# Redesigning a minibinder against a DUF551 protein

The target was a DUF551 domain-containing protein from Enterobacterales, possibly a single domain of the full protein. Its binding site combined a patch of β-strands, bearing both hydrophobic and acidic side chains, with a proline-rich loop near the C-terminus.

Target sequence: MSEWIKCSERMPELKQEVLCVNEWGDYEAALYDVGYIPGPPFFATSAGEFHPTHWMPLPEPPEENQG

Starting minibinder, 91 residues: MSERERKLEELREYIEELKELAEAIMEAEAKGESTEDLKEDALRAWKMAMDLLAEFVPGVRKYRDQPVHKLSGKPIMNHYQFLKDILEAIQ

Predicted complex (target, then binder):
């Protein structure tokens, strides 16, 4: 069972995939990473930066190859 | 029941269908029986569940295009678990 982690207490590691939620209750799956332009890490999505208040590790994505 | 609640219930139904299909596939594999039709059903259930989940967590869409019909039953159970864990976190 995963617990929500406050961004104010601890941020993810670089390149970590996370499930996150903002102050309005919107959920996202994001990559915690740095951009092409120098700057602090952020929660990257296909729609741009997401600004969550809480995050948790994304459950293991189902990428097993059996074929 | 709200639109949100209806969609979450529909999502739960597909997630449970995927679990049942994975279990049926594992049973068929143990008996040496054909699994092709079951795996096509699992692909459909996965796609339906992912499309619904993406309405709540848009970023999961990048994991949608998985060749579920080419997997054995145990990897398909992992697809179920991914969906289940995210659903539990957002409700």
């Amino acid at each position: 069972m995963s617990e929500w982690i406050k961004c104010s207490e601890r941020m993810p590691e670089l390149k970590q995939e996370v499930l996150c939620v903002n102050e309005w209750g919107d959920y996202e799956a994001a990559l915690y990473d740095v951009g092409y332009i120098p700057g602090p890490p952020f929660f990257a999505t296909s729609a741009g930066e997401f600004h969550p208040t809480h995050w948790m590790p994304l459950p293991e994505p189902p990428e097993e190859n059996q074929g | 029941m709200s639109e949100r609640e209806r969609k979450l219930e529909e999502l739960r139904e597909y997630i449970e269908e995927l679990k049942e299909l994975a279990e049926a596939i594992m049973e068929a594999e143990a008996k040496g029986e054909s699994t092709e039709d079951l795996k096509e059903d699992a692909l459909r259930a996965w796609k339906m569940a992912m499309d619904l989940l993406a309405e709540f967590v848009p970023g999961v869409r990048k994991y949608r295009d998985q060749p579920v019909h080419k997997l054995s039953g145990k990897p398909i159970m992992n697809h179920y678990q991914f969906l289940k864990d995210i659903l539990e976190a957002i409700q």

All structures and effects described here were computed rather than measured, with each effect reflecting how a structure prediction rated the interface. Each mutant was made from, and compared with, the best design up to that point, called the parent sequence.

## F82I

Phe82, on the binder's helix 4, lay against Leu58, Pro59, Pro61 and Pro62 of the target loop. With isoleucine in its place, predicted binding was far weaker. The mutant could not be placed reliably on the target. Aromatic rings stack well on prolines, and a smaller, branched side chain probably could not cover the same surface.

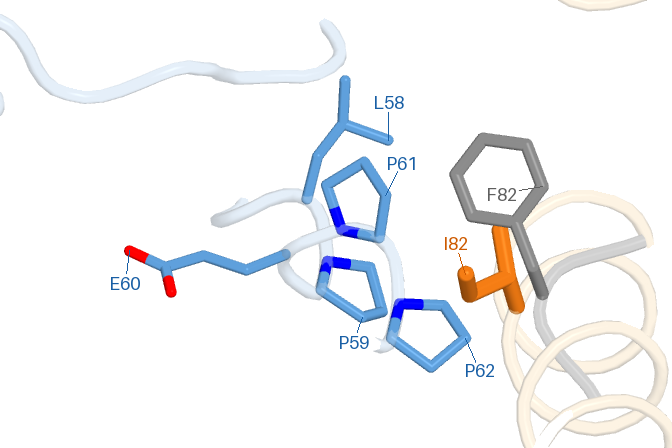
F82I beside target Leu58 to Pro62, with the old side chain in gray, the new one in orange and target residues in blue. Each close-up shows one of several predicted models, with close polar atoms joined by dashes; the text follows the consensus of the predictions, so the two can differ.

## F56R and P58V

The binder's Phe56, on helix 2, grazed target Tyr27, while its Pro58, on helix 3, rested on target Glu28. The double mutant was predicted to bind more weakly.

Arg56 still only grazed Tyr27. Val58 kept the Glu28 contact and formed backbone hydrogen bonds with target Tyr27 and Ala29, and the backbone of binder Ala89 gained one to target Trp4. However, binder Val57 left target Ala29, binder Gly59 lost its hydrogen bond to Glu28, and binder Lys62 lost its salt bridge to target Glu17. The new bonds apparently did not repay these losses, though neither swap could be blamed alone.

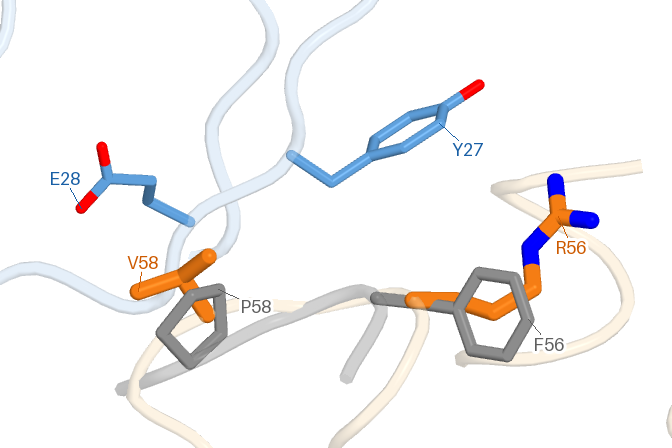
P58V and F56R with target Tyr27 and Glu28.

## K70F

Lys70 sat in a binder loop and made no lasting contact with the target. Phenylalanine here gave stronger predicted binding, and K70F entered the parent sequence. Phe70 found no steady partner on the target either, so the contacts did not explain the gain.

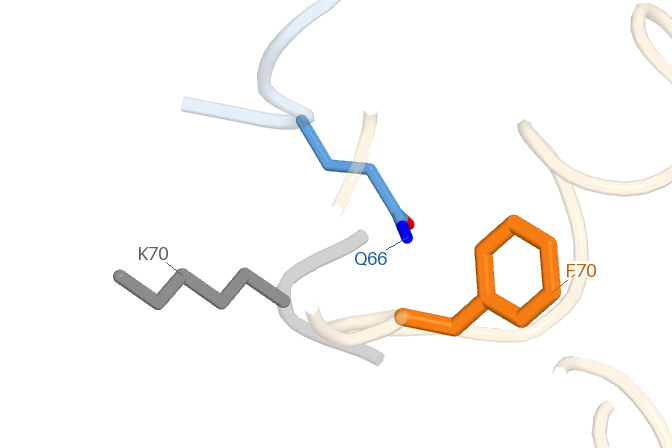
K70F shown with target Gln66.

## F82Y and I90N

In the new parent sequence, binder Phe82 covered target Pro59, Glu60, Pro61 and Pro62. Ile90, further along helix 4, met target Tyr27 through packing and a backbone hydrogen bond. Together, the swaps made predicted binding much weaker, and no dependable complex emerged. Both added polar groups at packing sites, where shedding water may have been costly, but their effects were not separated.

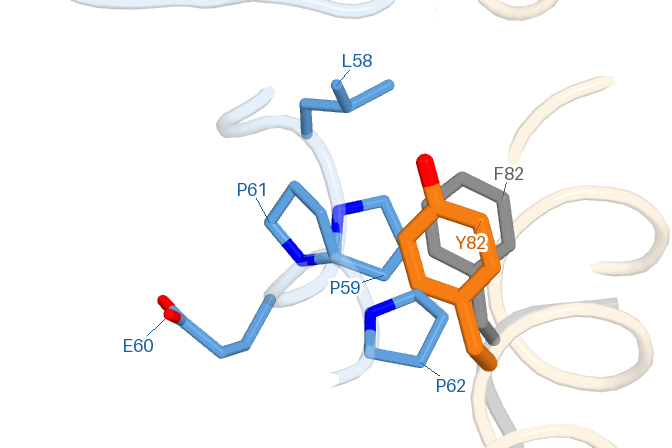
F82Y laid onto the earlier design's pose, with target Leu58 to Pro62.

## V57A

From a binder loop, Val57 nestled against Leu19, Glu28 and Ala29 on the target's strands. The alanine mutant was predicted to bind far more weakly, and its position on the target was uncertain. Valine's two methyl groups probably filled a space that alanine left empty.

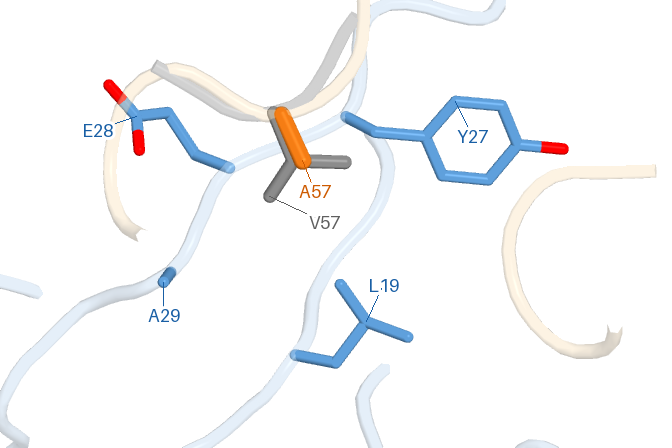
V57A superimposed on the earlier design's pose, with target Leu19, Tyr27, Glu28 and Ala29.

## L71V and F82W

Leu71, in a binder loop, brushed target Gln66 and Gly67, while binder Phe82 spanned target Pro59 to Pro62. Predicted binding was weaker after these swaps.

Val71 lightly touched target Glu64. Trp82 leaned on target Leu58 and Pro61 and hydrogen-bonded to the Pro59 backbone. Nearby packing shifted, with binder Asn78 reaching target Pro62 and binder Asp85 leaving Pro59, and binder Tyr63 lost its hydrogen bond to target Glu17. The larger ring may have displaced its neighbors, although L71V could also have contributed.

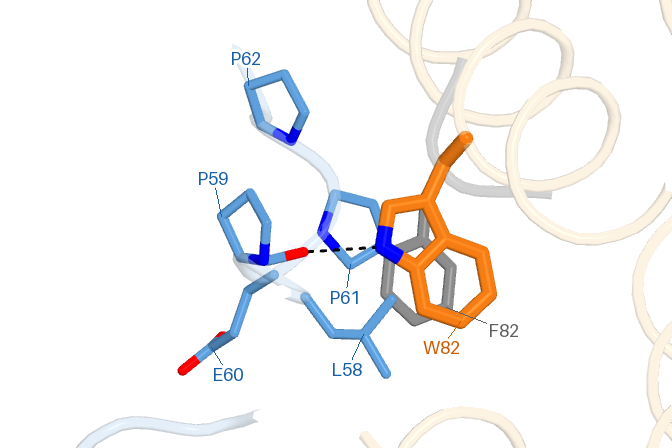
F82W beside target Leu58 to Pro62.

## P58A

Binder Pro58 rested on target Glu28 at the start of helix 3. Changing it to alanine weakened predicted binding greatly. Ala58 kept that contact and, like valine earlier, formed backbone hydrogen bonds with target Tyr27 and Ala29. Again, binder Val57 lost Ala29 and binder Gly59 lost its bond to Glu28. Proline restricts the backbone and has no amide hydrogen, so it may have held this segment in a shape that suited its neighbors.

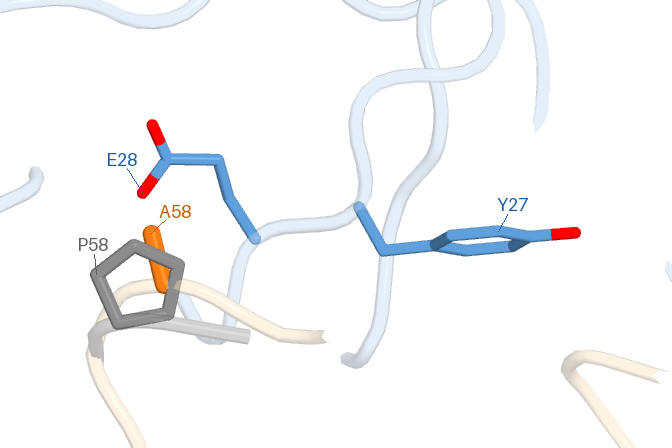
P58A with target Tyr27 and Glu28.

## Y63W and A89L

Tyr63, on the binder's helix 3, hydrogen-bonded to target Glu17 and lay against target Leu58 and Pro61. Ala89, on helix 4, touched target Met56. This mutant was predicted to bind much more weakly and had no well-defined placement. Tryptophan lacks tyrosine's hydroxyl, and both swaps added bulk, so a lost bond or crowding at either site was plausible.

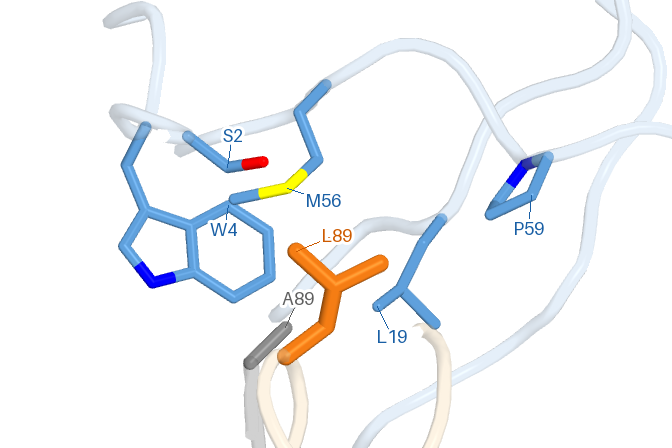
A89L with target Ser2, Trp4, Leu19, Met56 and Pro59.

## P58E

This swap put glutamate where binder Pro58 had touched target Glu28. Far weaker predicted binding followed, with no trustworthy structure to inspect. Besides losing proline's rigidity, the binder may have suffered from bringing a negative charge close to an acidic target residue.

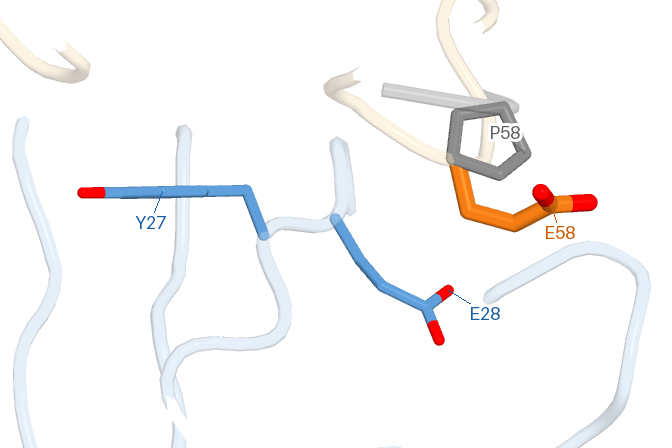
P58E with target Tyr27 and Glu28.

## D85M

Asp85, on the binder's helix 4, lay against target Pro59. With methionine there, the binder was predicted to bind far more weakly, and it could not be positioned with confidence. A contact with proline might seem to invite a hydrophobic partner, but the result suggested that this position preferred a polar or acidic group.

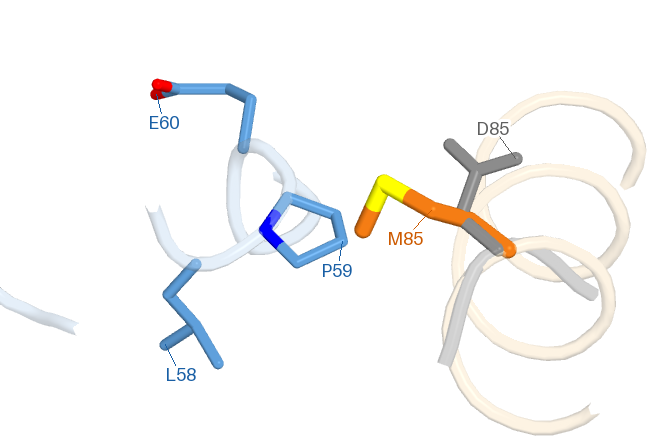
D85M laid onto the earlier design's pose, with target Leu58, Pro59 and Glu60.

## G59M

Gly59, on the binder's helix 3, made a backbone hydrogen bond to target Glu28. Methionine left predicted binding much weaker and the arrangement of the complex unresolved. Glycine allows a very close approach, so a long side chain probably collided with the target's surface.

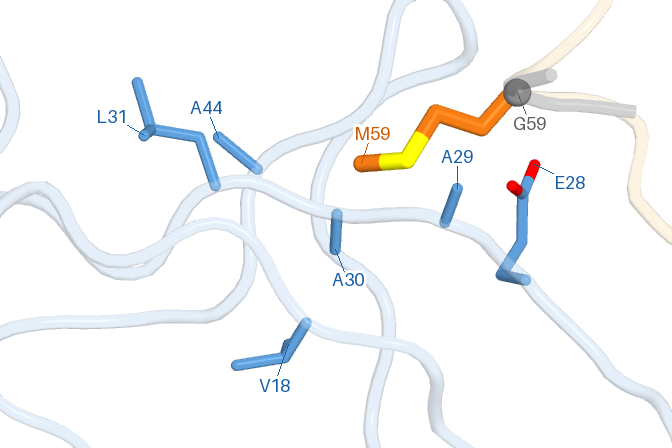
G59M superimposed on the earlier design's pose, with target Val18, Glu28, Ala29, Ala30, Leu31 and Ala44.

## L71E and F82L

Binder Leu71 skimmed target Gln66 and Gly67, and binder Phe82 lay along target Pro59 to Pro62. Predicted binding became far weaker when both were replaced. No reliable complex was obtained. Leucine, like isoleucine before it, may have been a poor substitute for a flat ring, although Glu71 could also have been repelled by the target's acidic tail.

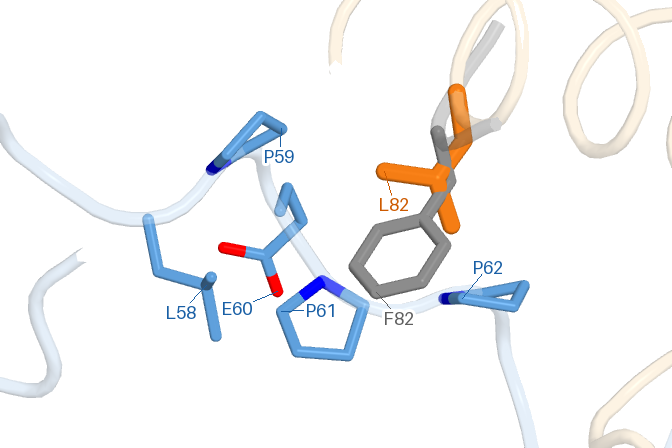
F82L laid onto the earlier design's pose, with target Leu58 to Pro62.

## W46V and P58K

Trp46, on the binder's helix 2, contacted target Pro62, and binder Pro58 contacted target Glu28. The mutant was predicted to bind far more weakly and found no convincing position on the target. Any attraction between lysine and Glu28 was apparently outweighed by the loss of the proline, the large tryptophan ring, or both.

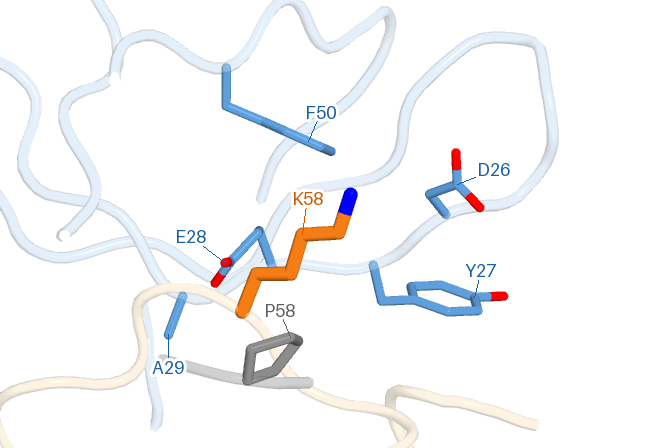
P58K superimposed on the earlier design's pose, with target Asp26, Tyr27, Glu28, Ala29 and Phe50.

## H79Q

His79, on the binder's helix 4, sat against target Pro62. Glutamine made predicted binding much weaker. Gln79 still touched Pro62, so the contacts did not account for the change. One possibility was that histidine's ring fitted the proline better than a flexible amide side chain did.

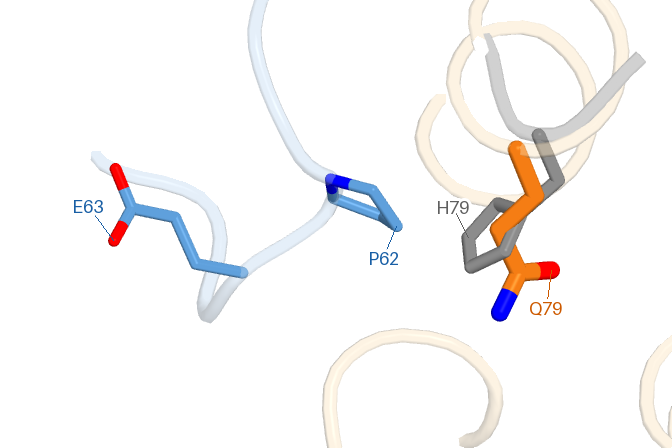
H79Q with target Pro62 and Glu63.

## P58Y

Here tyrosine replaced binder Pro58, next to target Glu28. Predicted binding was far weaker, and the binder's placement became uncertain. Small, charged and aromatic replacements had now all fared poorly, which pointed to proline's backbone geometry as the likely requirement.

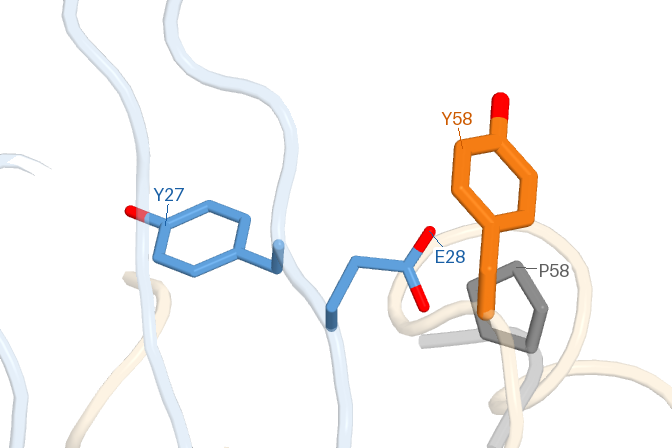
P58Y with target Tyr27 and Glu28.

## F56L and D85E

Binder Phe56 made only glancing contact with target Tyr27, and binder Asp85 rested on target Pro59. This mutant was predicted to bind more tightly, so both swaps joined K70F in the parent sequence.

Leu56 and Glu85 kept the contacts of the residues they replaced. Elsewhere, binder Leu71 settled against target Gly67 and binder His79 reached target Gln66. A small adjustment may have improved the fit to the target's tail, but this mutant alone could not show which swap mattered.

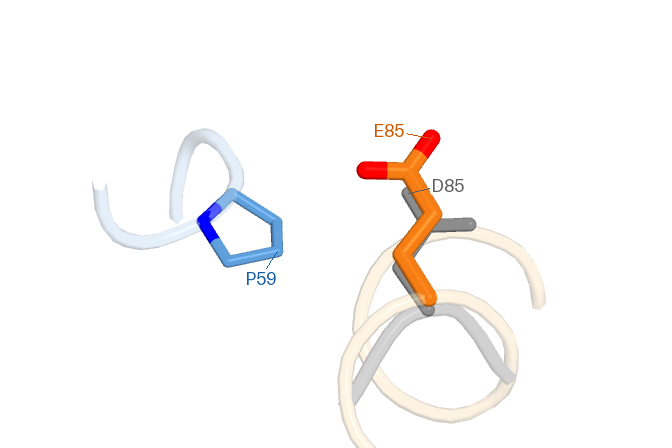
D85E with target Pro59.

## E85D

Binder Glu85, lying against target Pro59, was returned to aspartate while Leu56 stayed. Predicted binding was essentially unchanged, and the parent sequence kept Glu85. Asp85 touched the same proline. Since either acid served, the preceding gain probably came from F56L, although the faint contact of Leu56 with target Tyr27 did not explain why.

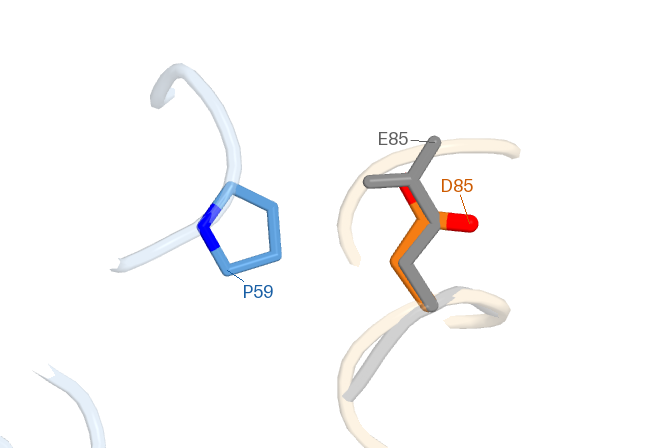
E85D with target Pro59.

## The design with F56L, K70F and D85E

The best design carried F56L, K70F and D85E. It was predicted to bind far more tightly than the starting minibinder, and its interface was modelled with confidence.

Final sequence: MSERERKLEELREYIEELKELAEAIMEAEAKGESTEDLKEDALRAWKMAMDLLAELVPGVRKYRDQPVHFLSGKPIMNHYQFLKEILEAIQ

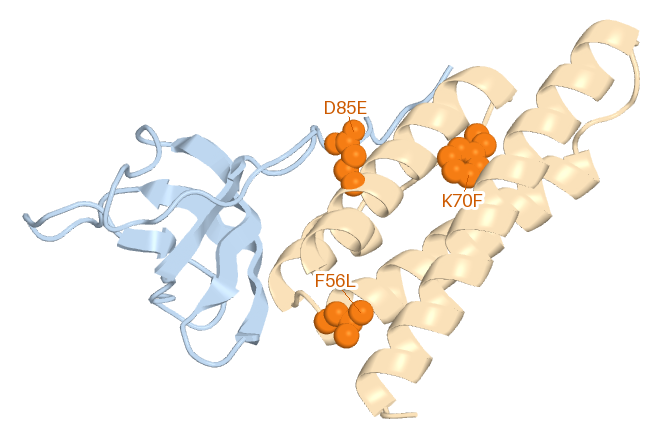
The whole final complex, with the target in pale blue, the binder in pale orange and side chains that differ from the start as orange spheres.

## What this target wants from a binder

Against the target's strands, the predictions favored a compact binder segment of Val57, Pro58 and Gly59. Valine appeared to supply hydrophobic filling, proline a fixed backbone, and glycine room to hydrogen-bond with target Glu28. Single swaps at each position greatly weakened predicted binding, and new backbone hydrogen bonds did not make up for losing the proline.

Along the target's proline-rich loop, the predictions favored phenylalanine at binder position 82, histidine at 79, and either acidic residue over methionine at 85. The binder's Trp46, Tyr63, Ala89 and Ile90 also lined the interface and seemed worth keeping, though each was changed only in a double mutant. Binder Lys62 and Tyr63 provided polar partners for target Glu17.

The swaps to avoid were those that shrank, enlarged or changed the polarity of the closely fitted side chains. Predicted gains appeared to come from positions with little or no target contact, where the favored binder residues were leucine at 56 and phenylalanine at 70.